The starting design was a nanobody (VHH) set against a RelE/ParE family toxin of a type II toxin-antitoxin system from the Terrabacteria group. All structures and binding outcomes here were computed, and none was measured.

Target: MYEIIFYDTADGKCPVQDFLDSLDSKFLAKTLRTIDLLETNGPLLREPYSKPLENGIFELRTKHGSDINRVFYFFIIGQKIILTNGIIKKTNKTPKSAIDLAKKYKTDYEWRHRNEQL

Starting nanobody: QVQLVESGGGLVQSGDSLRLSCTASGRTFSGYWLGWYRQAPGKRRELVADIFTKSLTNYADSVKGRFTISRDNTKDTVYLQMNSLKPEDTAVYYCNAQKFKSSTDYWGKGTQVTVSS

This is the structural model for those sequences.
Amino acid sequence: MYEIIFYDTADGKCPVQDFLDSLDSKFLAKTLRTIDLLETNGPLLREPYSKPLENGIFELRTKHGSDINRVFYFFIIGQKIILTNGIIKKTNKTPKSAIDLAKKYKTDYEWRHRNEQL
Amino acid sequence: QVQLVESGGGLVQSGDSLRLSCTASGRTFSGYWLGWYRQAPGKRRELVADIFTKSLTNYADSVKGRFTISRDNTKDTVYLQMNSLKPEDTAVYYCNAQKFKSSTDYWGKGTQVTVSS
């Protein structure tokens, strides 16, 4: 099993928490079940639930009706998964801006936690 | 140092309302369940209410319809609005923050709520 961790910005905001707060109860329940699959399967999780992107960023996909939400994540040492940000779009294509934000958050996380491997 | 600090407890009459607040310091509690537990004398600590998101809350049956939990993530604060208080609501109320999908949690020191008949 992998540990699920929510990324916090340096000023204490949590994009994934804000994203989950925006979901209605049915979409939230489905999203949490998809996160359960990620916790259980880790790097083995495949389409339709997970898709690798770039720079070690993955997207976790949850479908509810015609809507798809995407939660971005990456792995760190120690069987840990960092959730960075989420979006909801009706299109089947992930916006470049959301991927760029996930990469920025990954870089920020890795820099701020660079001395926590002990 | 991580701290959870409760406020808003006190002595009130049956039928009154109170609002409890719990503010976190020393870390953010994004990705945590925030909640309230209570312990009456001679009883085990019991869940009163907890919240993960606006859409994901739990309440003890004894408080449903009377108590409302909410959180303000910008202030790292969880609230418990307690309406129509009864003498059996008398207890020490503890704030709790529990990490999502983990056994890691933090507790406040508690605040006394006393409801007289």

Numbering runs sequentially along each chain, without an antibody scheme. The nanobody's CDR1 lay along the target loop bearing D8, G12 and C14, and reached target Q17. CDR2 covered target F6 and the largely helical stretch from Q17 to L28, while framework N73 hydrogen-bonded to target D21. In CDR3, F100 sat among target I4, F6, L32 and I35, flanked by two lysines paired with target acids.

## Mutant 1: K54→H/K99→W

Predicted affinity following K54→H/K99→W turned out far lower. CDR2's K54 had only grazed target D21, whereas CDR3's K99 had formed a salt bridge with target E3. The mutant could not be placed reliably. Exchanging that charge for a bulky indole may have hurt, though the mutations were not separated.

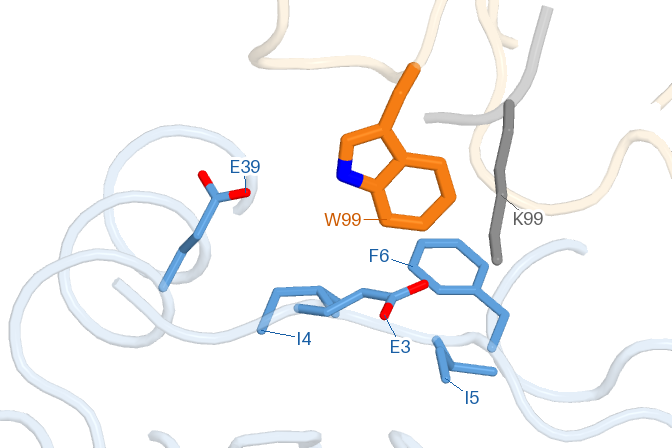
K99→W near target E3, I4 and F6, with the old side chain gray, the new one orange and target residues blue. Throughout, dashed lines are the polar contacts of just the one model drawn; a bond that most other predictions lack is treated as absent in the text.

## Mutant 2: F52→L/T53→D

The F52→L/T53→D mutant showed greatly reduced predicted binding. In CDR2, F52 had rested on target F6, and T53 on target L20, D21 and L28. No dependable pose emerged. Leucine gave up the aromatic ring, and aspartate would have put a charge beside two leucines and another acid.

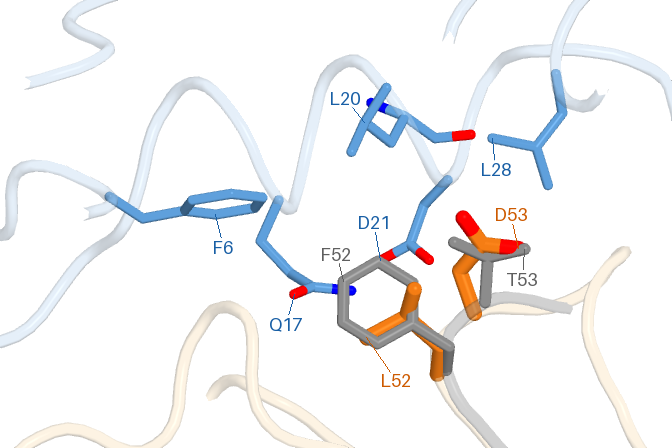
F52→L/T53→D laid onto the parent's pose, with target F6, L20, D21 and L28.

## Mutant 3: S30→D/L56→P

What S30→D/L56→P did was sharply reduce modelled binding. CDR1's S30 had touched target C14, and CDR2's L56 had covered target L28. The mutant's placement was uncertain. Aspartate may have been repelled by nearby target D8, and proline may have distorted CDR2.

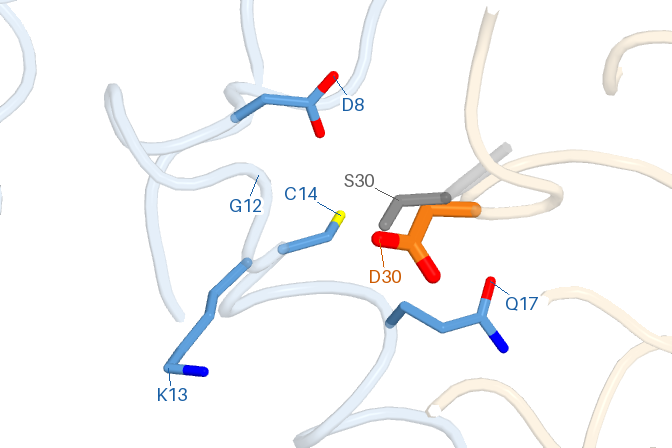
S30→D near target D8, G12 and C14.

## Mutant 4: S30→D/K54→T

Introduced into the binder, S30→D/K54→T lowered predicted affinity, again without a trustworthy pose. Since K54 had made little contact, suspicion fell on the acid at binder position 30, shared with the previous mutant. That loss had been larger, suggesting that the accompanying mutation also mattered.

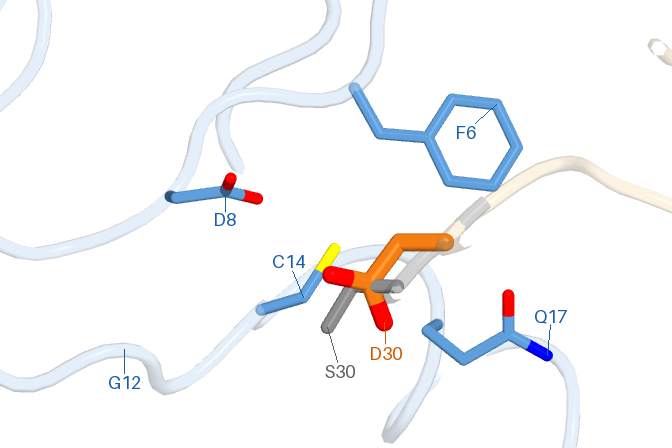
S30→D beside target D8, C14 and Q17.

## Mutant 5: W33→Y/Q98→V

W33→Y/Q98→V was expected to improve binding, and both mutations entered the parent sequence. Neither original residue had touched the target consistently. Afterward, CDR1's Y33 just brushed target L32, and CDR3's V98 still had no lasting contact. The contacts did not explain the gain; better support for the loops was one possibility.

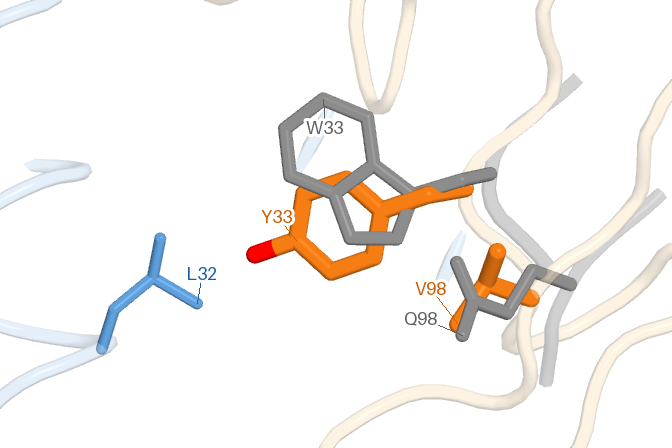
W33→Y/Q98→V with target L32.

## Mutant 6: T28→I/T53→S

Modelled affinity after T28→I/T53→S came out lower. In CDR1, isoleucine still lay against target D8 but lacked the hydroxyl that had hydrogen-bonded to it. Serine at binder position 53 kept target D21 but lost L20 and L28, suggesting that threonine's methyl group had supplied useful nonpolar packing.

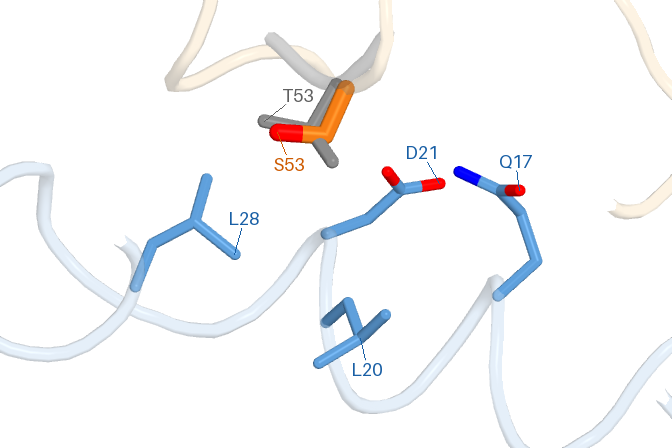
T53→S among target L20, D21 and L28.

## Mutant 7: L56→T/K99→M

The L56→T/K99→M mutant showed much weaker predicted binding and no well-defined pose. Threonine offered target L28 less nonpolar surface than leucine had. Methionine resembled lysine in length but could not form the salt bridge to target E3. Either loss could have mattered.

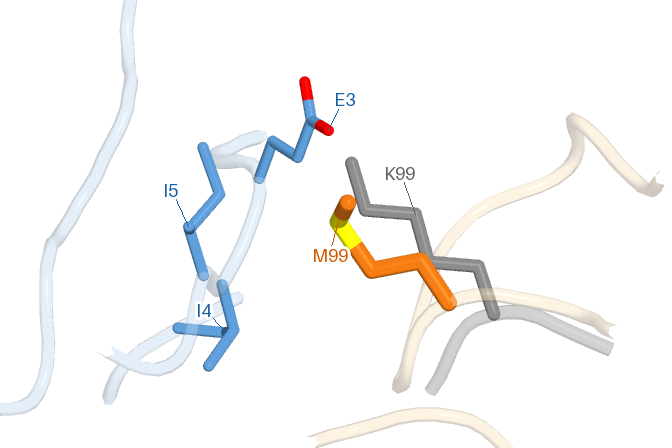
K99→M near target E3, I4 and I5.

## Mutant 8: Y33→D/S55→G

The computed effect of Y33→D/S55→G was a steep drop in binding, with the complex left unresolved. CDR2's S55 had hydrogen-bonded to the backbone of target L23 and touched S25. Glycine removed its hydroxyl and probably loosened the loop, while aspartate replaced a ring with a charge near hydrophobic target L32.

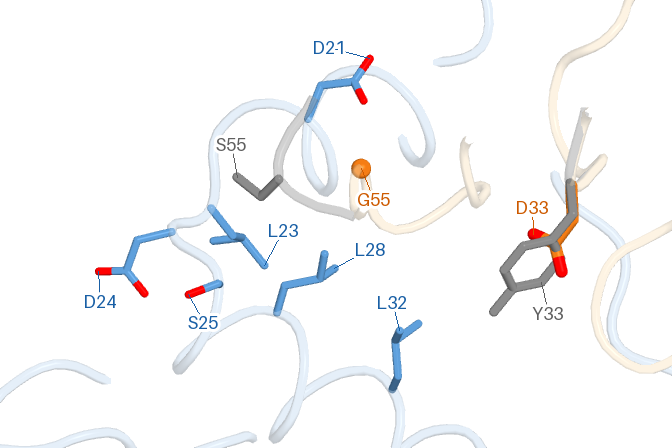
Y33→D/S55→G laid onto the parent's pose, with target L23, S25 and L32.

## Mutant 9: T53→G/K99→I

With T53→G/K99→I in the binder, predicted affinity was compromised. G53 only skimmed target Q17, D21 and L28, and I99 left target E3 unpaired. Binder F52 gained packing on target L28 and L32, and K54 on D21, but hydrogen bonds were lost from T28 and S30 to target D8 and from F52 to Q17. The new packing apparently did not compensate.

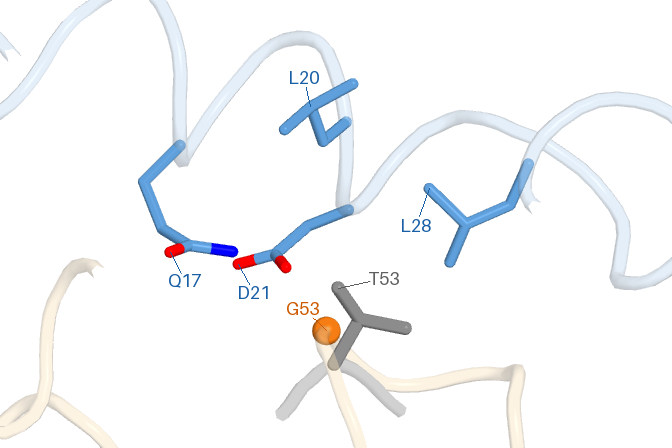
T53→G with target Q17, L20, D21 and L28.

## Mutant 10: R27→P/F100→W

R27→P/F100→W was predicted to weaken binding, and the mutant's position was uncertain. CDR1's R27 had made no persistent contact, though proline could have bent its loop. F100 had fitted among target I4, F6, L32 and I35, where tryptophan may have been too large.

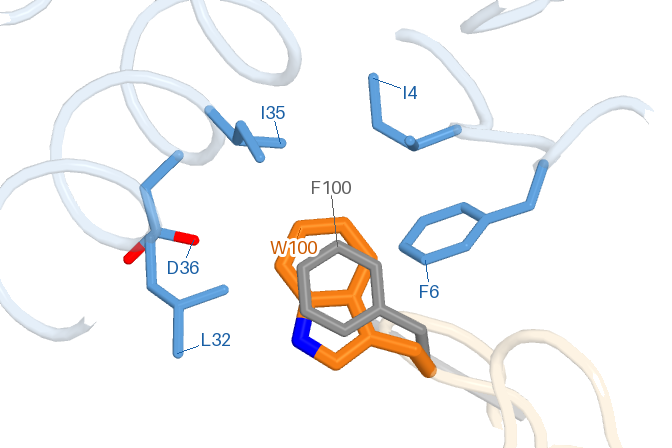
F100→W among target I4, F6, L32 and I35.

## Mutant 11: T28→S/S30→N

Predicted affinity following T28→S/S30→N turned out higher, and the pair joined the parent sequence. Both binder positions gave up hydrogen bonds to target D8. N30 instead bonded to the backbone of target G12, kept C14 and reached Q17, while binder K101 gained contact with target I4. The longer amide may have suited this loop, and the bonds to D8 appeared dispensable.

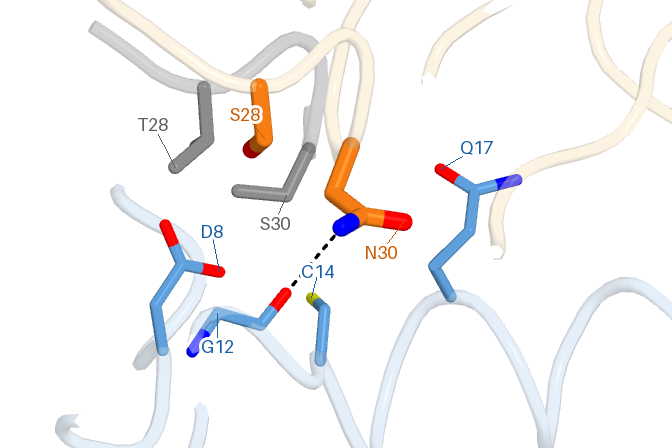
T28→S/S30→N beside target D8, G12, C14 and Q17.

## Mutant 12: N30→S/G31→N

The N30→S/G31→N mutant showed greatly reduced modelled binding and could not be positioned with confidence. N30's bond to target G12 went with the change, but serine had served at that position before. The likelier cause was therefore at G31, whose backbone had hydrogen-bonded to target Q17 and may have had no room for a side chain.

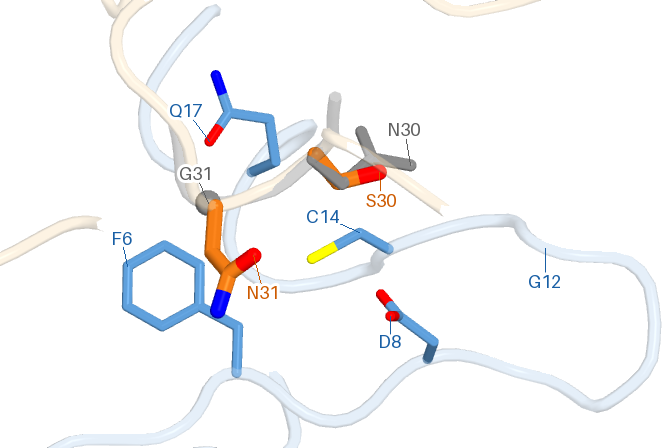
N30→S/G31→N near target G12, C14 and Q17.

## Mutant 13: N30→G/T53→F

What N30→G/T53→F did was reduce predicted binding. G30 lost the bond to target G12 and only brushed F6, C14 and Q17. F53 kept threonine's partners and added target F6 and Q17, and binder K54 gained a backbone hydrogen bond to target D21. However, binder F52 lost target F6 and L20, so the new ring may have displaced its neighbor.

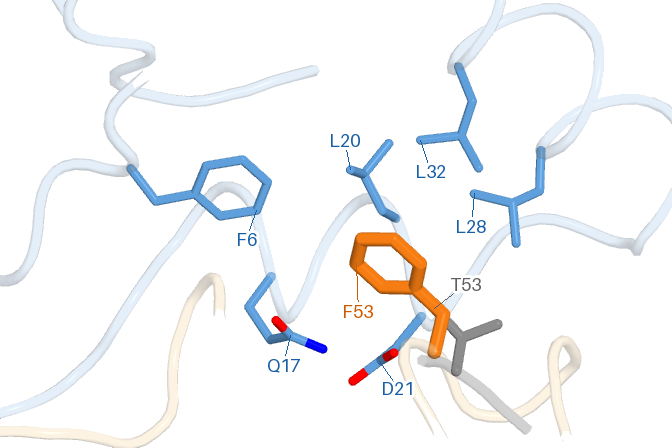
T53→F among target F6, Q17, L20, D21 and L28.

## Mutant 14: N30→D/S55→K

Introduced together, N30→D/S55→K severely compromised predicted affinity. D30 lost the bond to target G12 and sat close to the like charge of target D8, supporting the repulsion suspected earlier. K55 lost serine's bond to the target L23 backbone and made only glancing contacts. Binder K54 and K99 gained contacts, but F52 lost target L20, F100 lost F6, and N73 no longer bonded to D21.

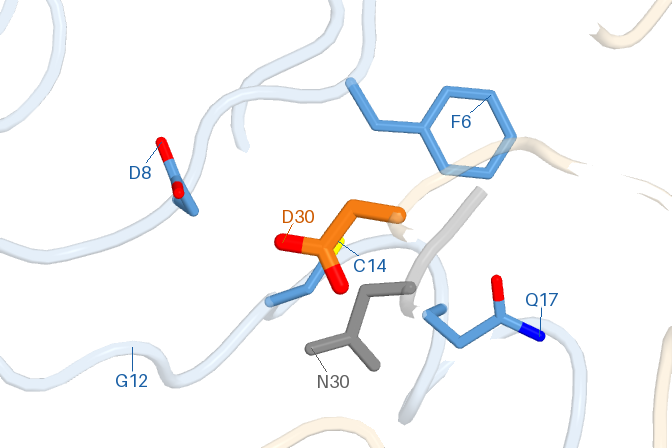
N30→D beside target D8, G12 and C14.

## Mutant 15: T53→V/L56→F

T53→V/L56→F was expected to weaken binding. Valine kept threonine's packing partners, and F56 extended from target L28 to L32. Binder K54 gained a backbone bond to target D21, but N73 lost its bond there and N30 left target Q17. Added hydrophobic surface may have cost some polar fit, though the contacts offered no clear explanation.

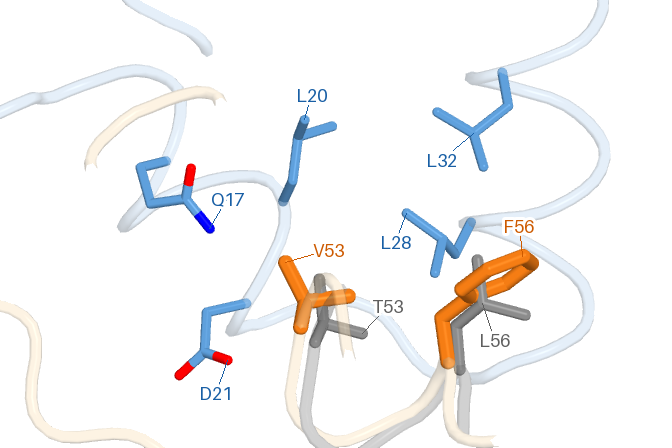
T53→V/L56→F with target L20, D21, L28 and L32.

## Mutant 16: L56→N/F100→E

Computed affinity after L56→N/F100→E came out far lower, with no reliable pose. Both mutations put polar groups against nonpolar surface: an amide by target L28, and a carboxylate among target I4, F6, L32 and I35. Burying a charge without a partner is generally costly, making glutamate the stronger suspect.

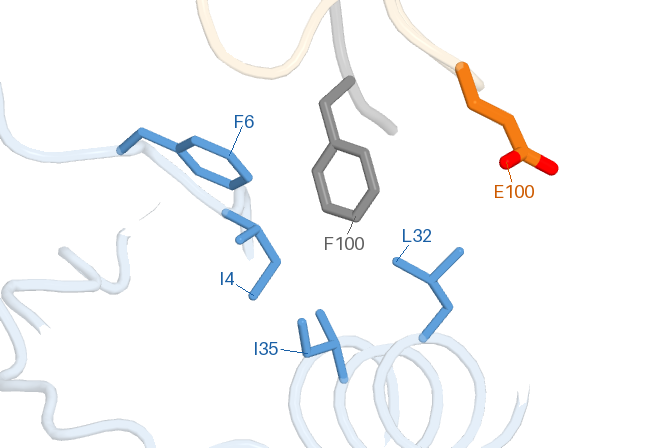
F100→E laid onto the parent's pose, among target I4, F6, L32 and I35.

## Mutant 17: L56→Y/K101→R

The L56→Y/K101→R mutant showed reduced predicted binding. Tyrosine touched only target L28, as leucine had. K101 had formed salt bridges with target D36 and E39 and reached I4; arginine kept the D36 bridge but merely touched E39 and lost I4. Binder N30 also left target Q17. Arginine's broad, flat tip may have fitted the paired acids less well.

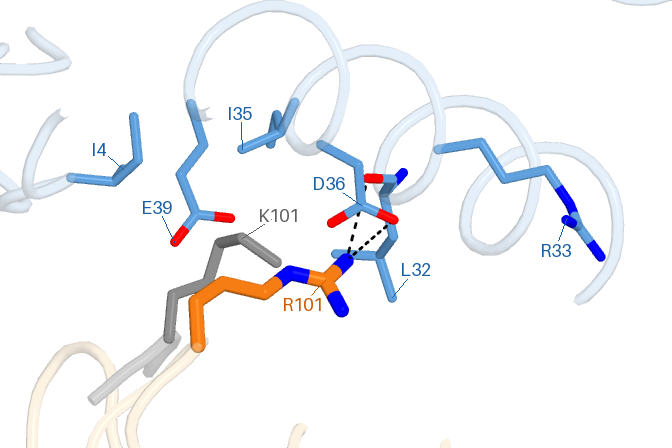
K101→R with target I4, D36 and E39.

## Mutant 18: F52→R/K101→R

The modelled effect of F52→R/K101→R was a large loss of binding, and no credible pose was found. F52 had lain against target F6 and L20, an unpromising place for a charge. Because R101 had allowed a pose in the previous mutant, R52 probably accounted for the greater damage.

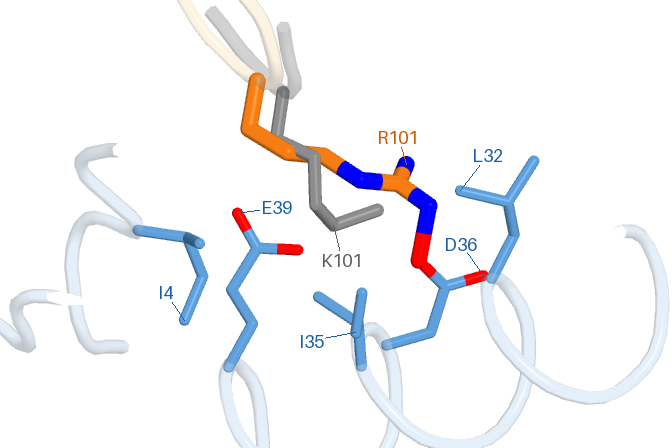
K101→R near target I35, D36 and E39.

## Mutant 19: N30→G/T104→E

Introduced into the binder, N30→G/T104→E improved predicted affinity, and both mutations were kept. G30 gave up the bond to target G12 and only grazed F6, C14 and Q17. CDR3's position 104 had no consistent target contact before or after, so contacts did not explain the gain. Since G30 was compatible with improvement here, T53→F became the likelier liability in mutant 13.

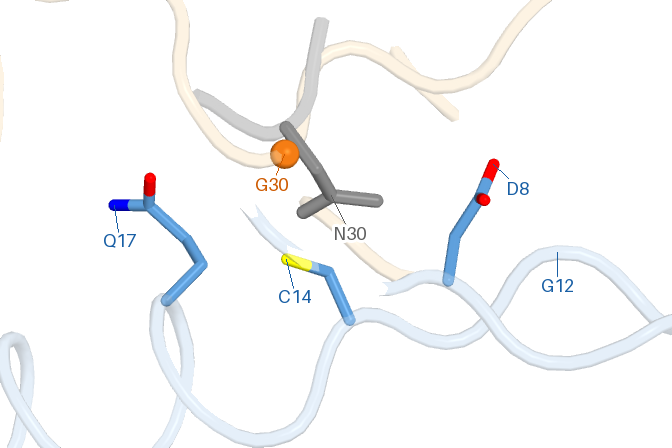
N30→G beside target D8, G12, C14 and Q17.

## The final design

Mutant 19 was the best design overall, carrying T28→S/S30→G/W33→Y/Q98→V/T104→E relative to the start. Its modelled interface was confident, and its predicted binding was far better than the starting design's.

Final nanobody: QVQLVESGGGLVQSGDSLRLSCTASGRSFGGYYLGWYRQAPGKRRELVADIFTKSLTNYADSVKGRFTISRDNTKDTVYLQMNSLKPEDTAVYYCNAVKFKSSEDYWGKGTQVTVSS

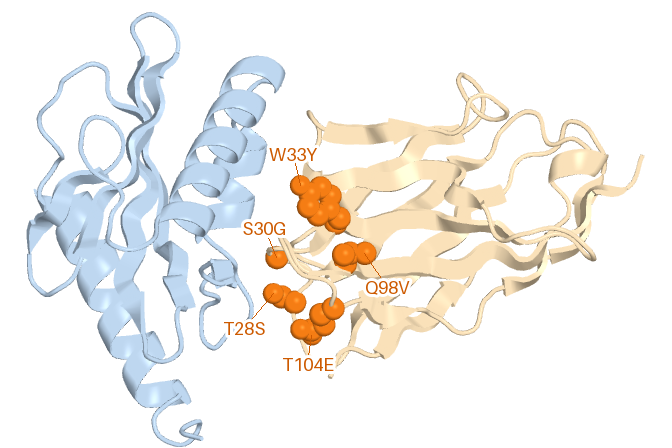
The whole final complex, with the target pale blue, the binder pale orange and side chains that differ from the start as orange spheres.

The gains came from the edge of the interface and beyond it, while the central residues stayed unchanged. Because mutations came in pairs, the preferences of individual positions remained inferences.

The predictions favored phenylalanine at binder position 100 for target I4, F6, L32 and I35, and at 52 for target F6 and L20. Compact T53 suited target L20, D21 and L28, with L56 also covering L28. Around this core, they favored lysine at 99 for target E3 and at 101 for D36 and E39. Hydrogen bonds completed the fit: the backbones of G31 and F52 to target Q17, S55 to the L23 backbone, and N73 to D21.

Binder position 30 accepted small or neutral polar residues, but the predictions disfavored an acid there, beside target D8. They also argued against charges on the hydrophobic patches, larger rings at 53, 56 or 100, trimming T53, adding a side chain at 31, and replacing either CDR3 lysine.